A binder to this HTH arsR-type domain-containing protein from Actinomycetota faced a problem of mixed chemistry. The site was long and mostly helical, with aliphatic and aromatic side chains lying among acidic and basic ones. Covering nonpolar surface is generally favorable, but it can also strip water from nearby charges, which then need new partners.

Target sequence: MVVREVLDADAADRVFGALADPTRRDIVSRVLDRPASVTALAERYAMSFAAVQRHVAVLERAGLVTKEAHGRERLVRGDVARLRAASQVLDRYEQVWRHRVRRMDEMLTEPQPPPATAPPGPAPRRRSPSHPRPQSQPHQEDTP

The starting design was a 66-residue minibinder with two helices: MIEYIKLLYDMYKFYKELDKIYDNFKRDAKRGDTRRQRRYYRRYLRRIRRIRRAYMRRLRILEAQS

Predicted complex (target, then binder):
């Protein structure tokens, strides 16, 4: 049994919005492995200090990182619990979508009566999946 | 880790796109069903199942490596 926190829709949107940027995804991955200062990140990505600060601010607002004091410097640390909470949102989307797919499949396979004024269409007589309906084909035919 | 994070984002985008398709399906079902609409959604459901299966397979692999 895994104890997990459930993100509301706004929090989930912030997390996934923050992860839309490939640099931010790389930052999160790196600081989950080992905390790093903004200066170290700026050197790593060949970015200005201000540019890295903006990425970190987006990540921090999403709860994906925190800043912590370590001596006289501040280190950016990844929050694995927030990332796991994002995964739990996807699990809930998956469960909802499994239900929706089943519902759609049932509705699409149930016969529907024709409208009272519509002519009876024998569409089932045209079910021949072994010979797909070809689109126009400029095919040369080997005929003597 | 970076592959896992990207997969989570890709899956999120996938589910957000599916919400739009489901809304269209409900709207079409209310207006009356056509053979062309049923064929379109059946084809789309097969594609959805294939994509979801690939994502879930990749997710299991990445989680087993952690």
């Amino acid at each position: 049994m895994v104890v997990r926190e459930v993100l509301d829709a706004d929090a989930a949107d912030r997390v996934f919005g923050a992860l839309a940027d490939p640099t931010r995804r790389d930052i999160v991955s790196r600081v989950l492995d080992r905390p790093a200062s903004v200066t170290a990140l700026a050197e790593r990505y060949a970015m200005s200090f201000a540019a890295v600060q903006r990425h970190v601010a987006v990540l921090e607002r999403a709860g994906l990182v925190t800043k912590e004091a370590h001596g006289r410097e501040r280190l950016v640390r990844g929050d694995v619990a927030r990332l796991r909470a994002a995964s739990q949102v996807l699990d809930r989307y998956e469960q909802v979508w499994r239900h929706r797919v089943r519902r759609m499949d049932e509705m699409l396979t149930e016969p529907q009566p024709p409208p009272a004024t519509a002519p009876p269409g024998p569409a089932p007589r045209r079910r021949s999946p072994s010979h797909p309906r070809p689109q126009s084909q400029p095919h040369q035919e080997d005929t003597p | 880790m970076i592959e896992y994070i990207k997969l989570l984002y890709d899956m999120y985008k996938f589910y957000k796109e599916l919400d739009k398709i489901y809304d269209n399906f409900k709207r079409d079902a209310k207006r009356g069903d056509t053979r062309r609409q049923r064929r379109y959604y059946r084809r789309y459901l097969r594609r959805i199942r294939r994509i979801r299966r690939a994502y879930m397979r990749r997710l299991r692999i990445l989680e087993a490596q952690s």

All structures and binding outcomes described here were predicted by computer, and none was measured. Each step made one or two replacements in the parent, meaning the best design up to that point.

## Step 1: K6L and Y15W

The variant carrying K6L and Y15W roughly matched the parent in predicted affinity and was not kept. Binder Leu6 lay against target Arg25, as the lysine had. Binder Trp15 retained the tyrosine's packing with target Tyr93, Glu94 and Trp97, but lost Leu90 and the hydrogen bond to Glu94 as the pose moved. Another aromatic ring thus seemed acceptable here.

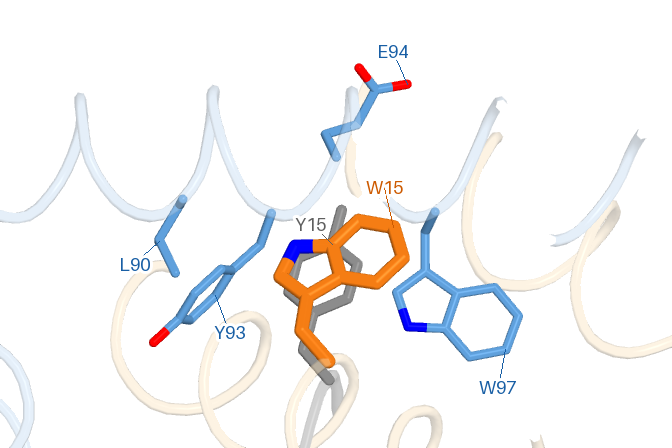
Y15W is shown with the old side chain in gray, the new one in orange, and target Leu90, Tyr93, Glu94 and Trp97 in blue. In every panel, a dashed line is a polar contact in that particular model; the text follows the consensus of the predictions, so the two can differ.

## Step 2: Y22R and Y44L

In the modelled complex, the Y22R and Y44L variant bound more favorably and became the parent. Binder Tyr22 had rested on target Arg100 and Met104, whereas Arg22 met Trp97 and Arg100. Arginine can interact well with an aromatic ring, which may have offset the nearby like charge. Binder position 44 made no lasting target contact in either form, but neither replacement could be credited alone.

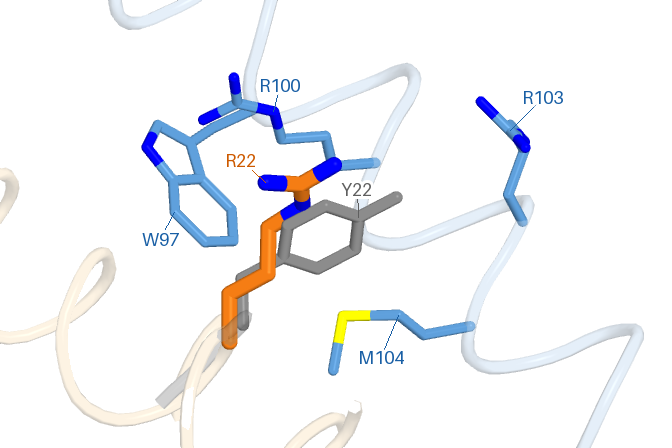
Y22R is shown with target Trp97, Arg100, Arg103 and Met104.

## Step 3: F25L and M56H

Next came F25L and M56H, which gave a far looser predicted binder and were discarded. Binder Phe25 had covered target Met104, Met107 and Leu108, and binder Met56 had touched target Glu94. Neither new side chain held a contact. The binder shifted, and its Arg38, Tyr41 and Arg42 lost interactions with target Leu108. Leucine may have been too small to span this nonpolar patch, although M56H could also have contributed.

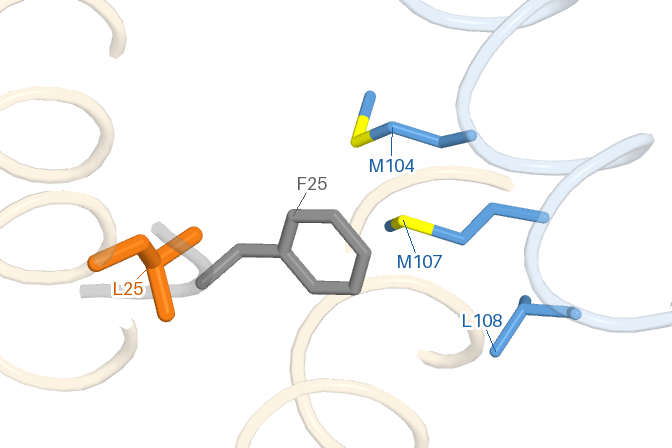
F25L is shown with target Met104, Met107 and Leu108.

## Step 4: M1Q and I2K

With M1Q and I2K, the binder was predicted to hold the target about as tightly, and the parent stayed. Binder Met1 had contacted target Ser29 and Leu32, and binder Ile2 had contacted target Arg25, Asp26 and Ser29. Both polar replacements disengaged. In the altered pose, binder Tyr4 took over target Ser29 and Leu32, perhaps compensating.

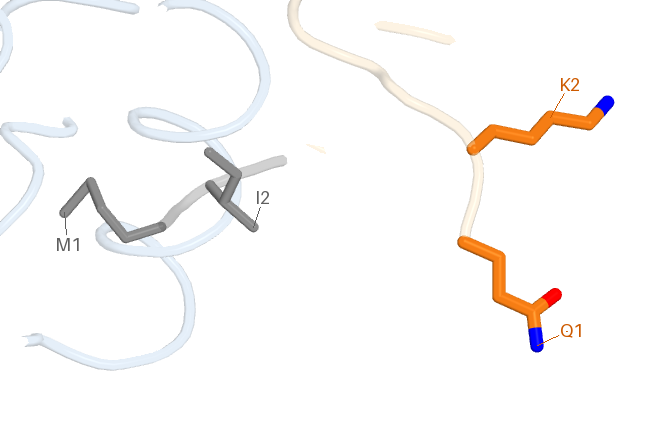
M1Q and I2K are shown with the old binder overlaid on the new pose.

## Step 5: S66L

Against the target, the S66L form was predicted to perform better than the parent and was carried forward. Neither serine nor leucine at the binder's C-terminus engaged the target consistently. Hydrogen bonds appeared elsewhere, between binder Glu63 and target Ser87 and between the backbone of binder Ile2 and target Ser29. Contacts at the replaced position did not explain the gain.

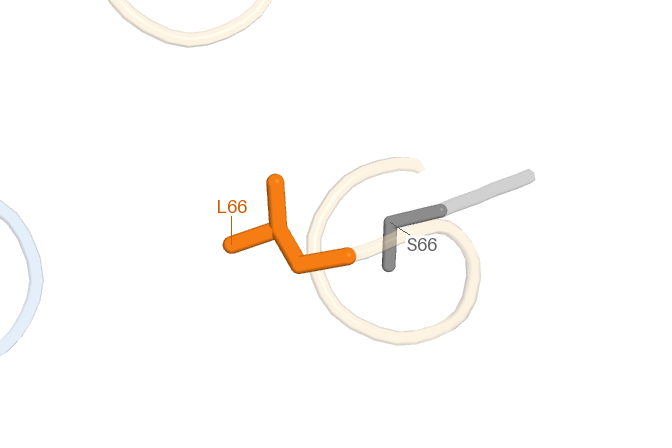
S66L is shown with no target residue near enough to draw.

## Step 6: D33Y

Variant D33Y had about the same computed affinity as the parent and was set aside. In the binder's loop, Asp33 had only grazed target Gln112, while Tyr33 settled against target Leu108. Binder Arg49 gained a salt bridge to target Asp105, and binder Leu8 left target Leu83. New contacts evidently did not guarantee a net benefit.

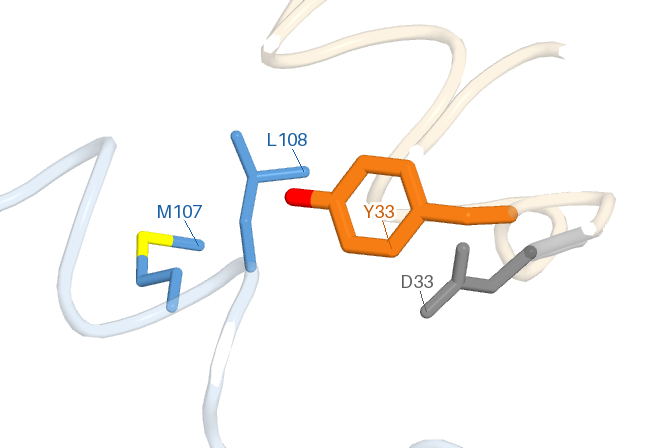
D33Y is shown in overlay beside target Met107 and Leu108.

## Step 7: I5W and R22Y

In complex with the target, the I5W and R22Y variant was predicted to bind less favorably than the parent and was dropped. Binder Ile5 had nestled among target Leu19, Arg25, Val28, Ser29 and Leu83. Tryptophan reached target Leu32 and hydrogen-bonded to Ser29 but lost Leu19, and nearby binder Leu8 lost packing, suggesting an awkward fit. Binder Tyr22 regained target Met104, yet it also undid part of step 2, so either replacement could have been responsible.

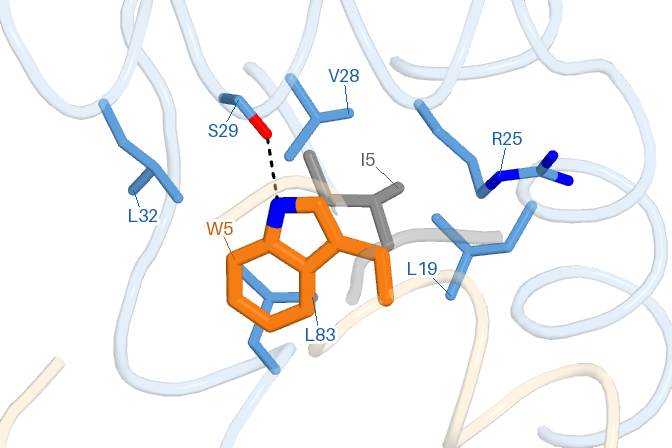
I5W is shown with target Leu19, Arg25, Val28, Ser29, Leu32 and Leu83.

## Step 8: Y15K and E63N

The pair under evaluation was Y15K and E63N, and the result was a looser predicted binder that was not retained. Binder Tyr15 had spanned target Leu90, Tyr93, Glu94 and Trp97, but in the shifted pose lysine kept only Tyr93. A flexible, charged chain was probably a poor substitute for a broad ring. Binder Asn63 also lacked the glutamate's hydrogen bond to target Ser87, a second possible cost.

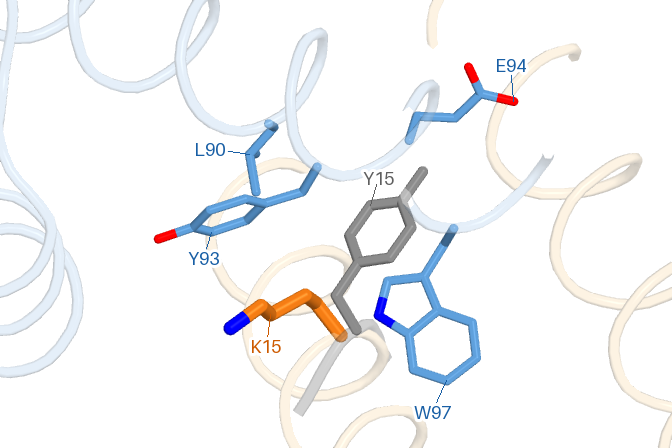
Y15K is shown with target Leu90, Tyr93, Glu94 and Trp97.

## Step 9: R52H

With R52H, the binder was expected to bind less tightly, so the parent stood. Binder Arg52 had lain against target Glu94 and Arg98, forming a salt bridge with the first while sitting near the like charge of the second. Histidine kept only the packing on Glu94. An attraction and a repulsion had gone together, so the result did not establish that the salt bridge was essential. Histidine itself may have fitted poorly.

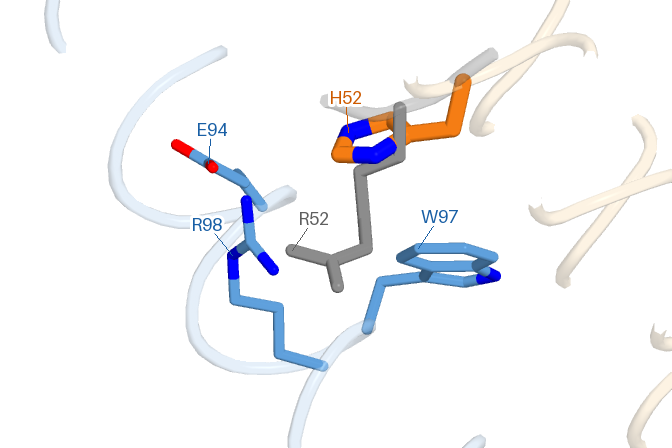
R52H is shown with target Glu94, Trp97 and Arg98.

## Step 10: M1S and M56R

The M1S and M56R form performed on a par with the parent in the predictions and was not adopted. Binder Ser1 gave up the methionine's contact with target Leu32 and only brushed Ser29. Binder Arg56 stayed against target Glu94 and added a salt bridge to Asp91. The effects may have cancelled, or both may have been small, since exposed ion pairs compete with water.

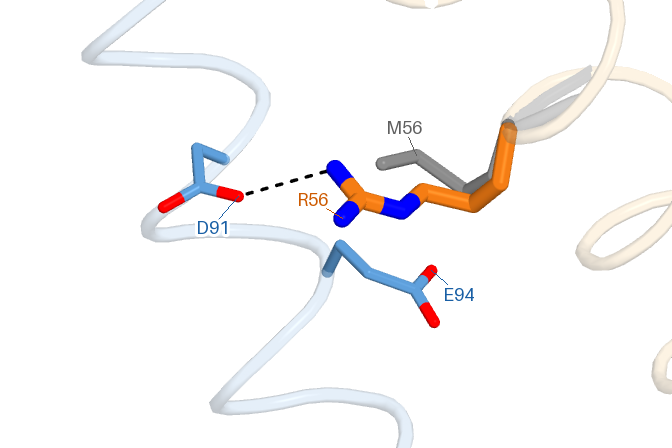
M56R is shown in overlay beside target Asp91 and Glu94.

## Step 11: M11V

Variant M11V left predicted affinity about level, and the parent was retained. Valine at binder position 11 touched target Leu90, as methionine had. Binder Tyr15 lost its contact with that leucine, while binder Tyr12 gained one with target Tyr93. A smaller nonpolar side chain appeared sufficient here.

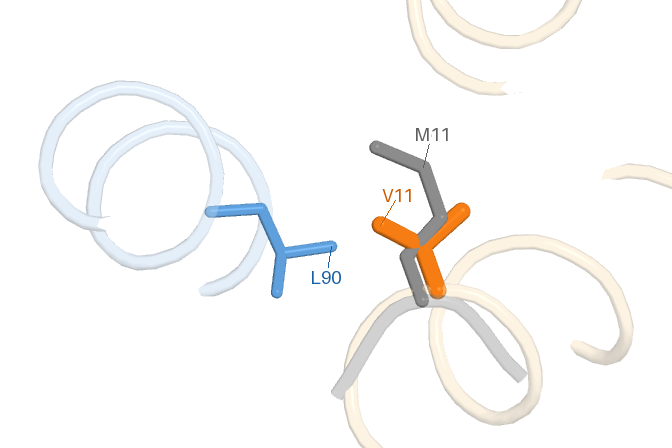
M11V is shown with target Leu90.

## Step 12: L8F and D19W

In the computed complex, the L8F and D19W variant bound far less favorably and was rejected. Binder Phe8 added target Phe16, Leu19 and Ala86 to the leucine's partners, Leu83, Ser87 and Leu90. However, the pose changed, and binder Tyr4 and Ile5 both left target Leu83. Binder Trp19 lay across target Val96, Trp97 and Arg100 but could not form the aspartate's salt bridge to Arg100. Crowding, the lost charge pair or both may have outweighed the added packing.

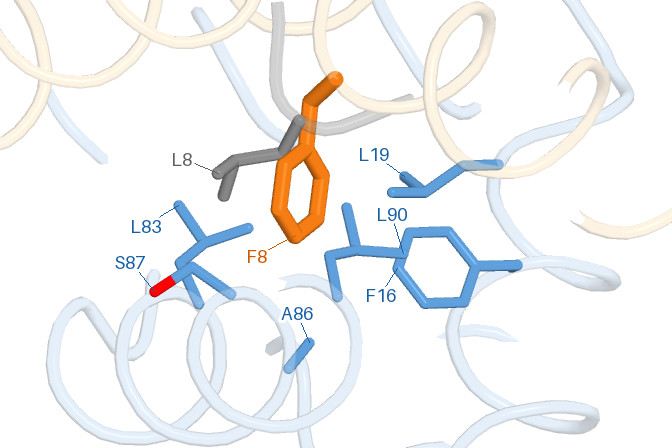
L8F is shown with target Phe16, Leu19, Leu83, Ala86, Ser87 and Leu90.

## Step 13: I2Y and R49L

The replacements evaluated were I2Y and R49L, which yielded a looser modelled binder and were not kept. Compared with isoleucine, binder Tyr2 added a hydrogen bond to target Arg25 and traded packing on Ser29 for Asp26. Binder Leu49 rested on target Val101, whereas arginine had only skimmed Val101 and Asp105. These seemingly reasonable contacts did not account for the decline.

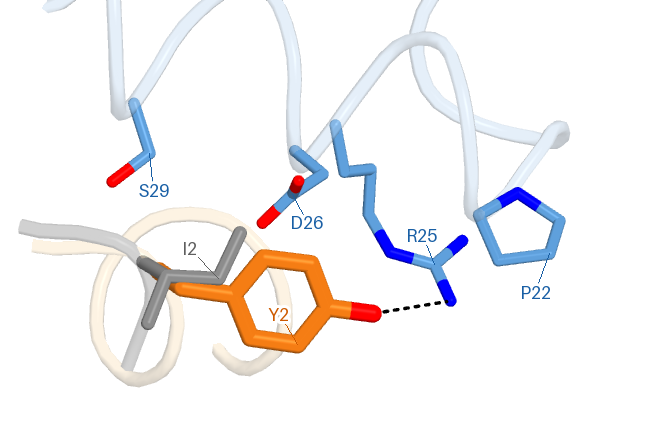
I2Y is shown with target Pro22, Arg25, Asp26 and Ser29.

## Step 14: M11W and L45K

With M11W and L45K, the binder was predicted to bind far less tightly, and the parent remained. Binder Trp11 preserved the contact with target Leu90. Binder Leu45 had sat against target Val101, Met104 and Asp105, and lysine lost Met104 while forming a salt bridge to Asp105. Placing a charge on this largely nonpolar patch plausibly cost more than the bridge returned, though the bulky tryptophan could not be ruled out.

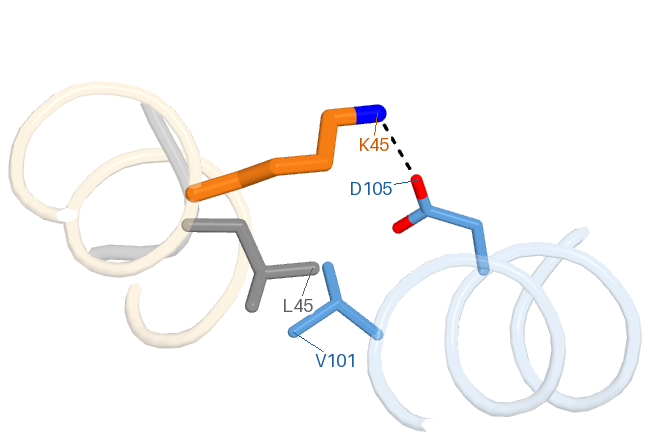
L45K is shown in overlay beside target Val101 and Asp105.

## Step 15: D33T

Against the target, the D33T form was computed to do about as well as the parent and was passed over. Binder Thr33, like aspartate, made only glancing contact with target Gln112. As the pose moved, binder Arg49 paired with target Asp105, while binder Tyr4 and Leu8 left target Leu83. The negative charge at this loop position seemed dispensable.

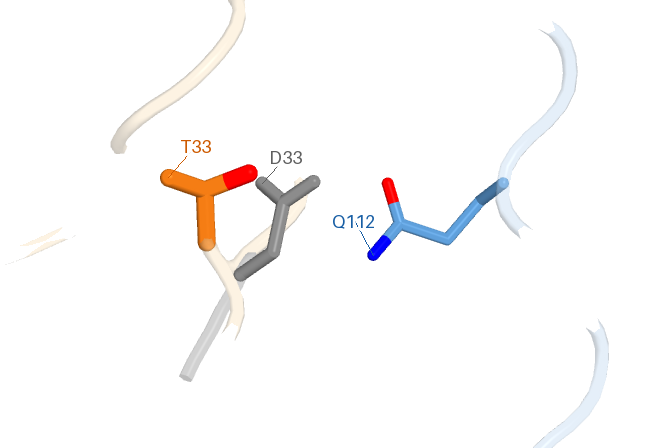
D33T is shown in overlay beside target Gln112.

## Step 16: I5L and R38Y

The variant with I5L and R38Y had lower predicted affinity than the parent and was dropped. Binder Leu5 kept most of the isoleucine's neighbors but lost target Leu19, as tryptophan had. Binder Tyr38 still touched target Leu108 but lacked the arginine's hydrogen bond to that residue's backbone and its contact with Gln112. Either the altered branching or the missing hydrogen bond could have mattered.

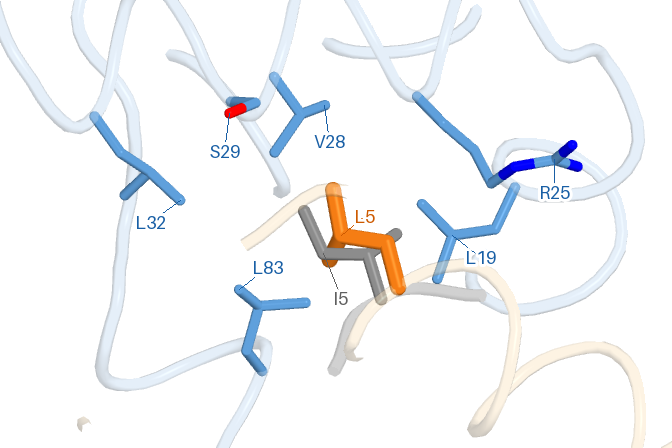
I5L is shown with target Leu19, Arg25, Val28, Ser29, Leu32 and Leu83.

## Step 17: Y15L and R38I

In the modelled complex, the Y15L and R38I variant bound far less favorably and was discarded. Binder Leu15 reached target Leu90 and Tyr93 but no longer Glu94 or Trp97, suggesting that nonpolar character alone could not substitute for a ring. Binder Ile38 touched target Leu108, but its side chain could not hydrogen-bond to the backbone, and binder Tyr41 and Arg42 lost their packing there. Both regions may have contributed.

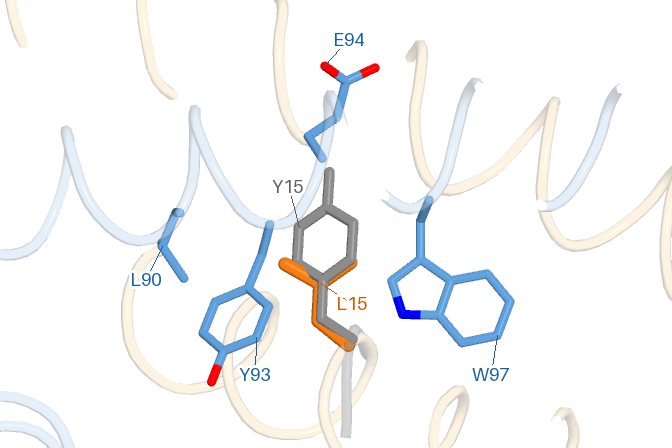
Y15L is shown with target Leu90, Tyr93, Glu94 and Trp97.

## Step 18: D33F and R52S

The pair evaluated was D33F and R52S, which gave a tighter predicted binder and became the parent. In a shifted pose, binder Phe33 lay on target Leu108 and made a backbone hydrogen bond to Gln112, which aspartate had scarcely reached. Binder Ser52 gave up the salt bridge to target Glu94 but avoided the like charge of Arg98, and binder Arg49 paired with target Asp105. Added packing and reduced repulsion may both have helped. Since tyrosine had also reached target Leu108 without benefit, the ring alone could not be credited.

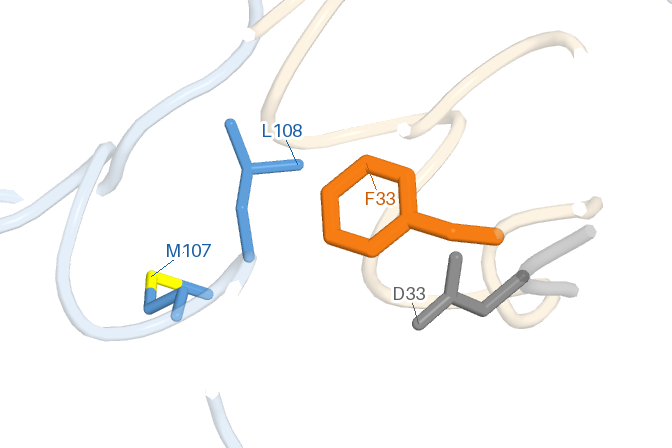
D33F is shown in overlay beside target Met107 and Leu108.

## What the predictions favored

The best design came from step 18 and carried Y22R, D33F, Y44L, R52S and S66L. It ranked far above the start, and its interface was predicted with confidence.

Final sequence: MIEYIKLLYDMYKFYKELDKIRDNFKRDAKRGFTRRQRRYYRRLLRRIRRISRAYMRRLRILEAQL

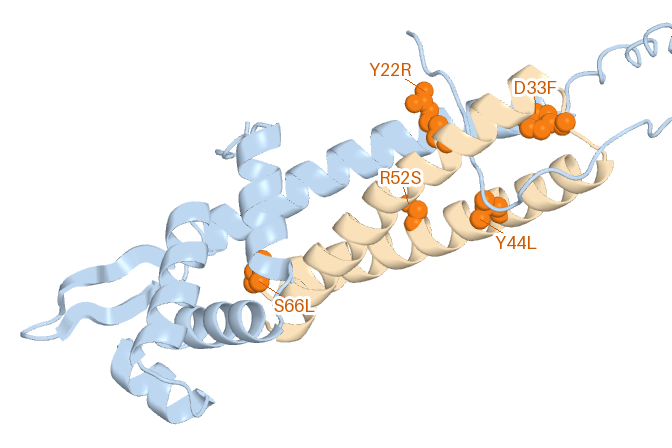
The final complex is shown with the target in pale blue, the binder in pale orange and side chains that differ from the start as orange spheres.

The predictions favored well-fitted nonpolar side chains along the site, although paired replacements left most individual preferences tentative. On the binder's first helix, these were Ile5 against target Leu19 and Val28, Leu8 against target Leu83 and Leu90, an aromatic residue at position 15 beside target Tyr93 and Trp97, and Phe25 over target Met104, Met107 and Leu108. On the second helix, Leu45 covered target Val101 and Met104.

Around this core, the favored designs kept binder Asp19 paired with target Arg100 and binder Arg38 bonded to the backbone of target Leu108. In the binder, Arg22 with Leu44, Phe33 with Ser52, and Leu66 alone brought predicted gains, while positions 1, 2, 6 and 11 tolerated some variation. The binder replacements to avoid, on this evidence, were large rings at positions 5, 8 and 19, nonaromatic residues at 15 and 25, a charge at 45, histidine at 52 and loss of arginine at 38.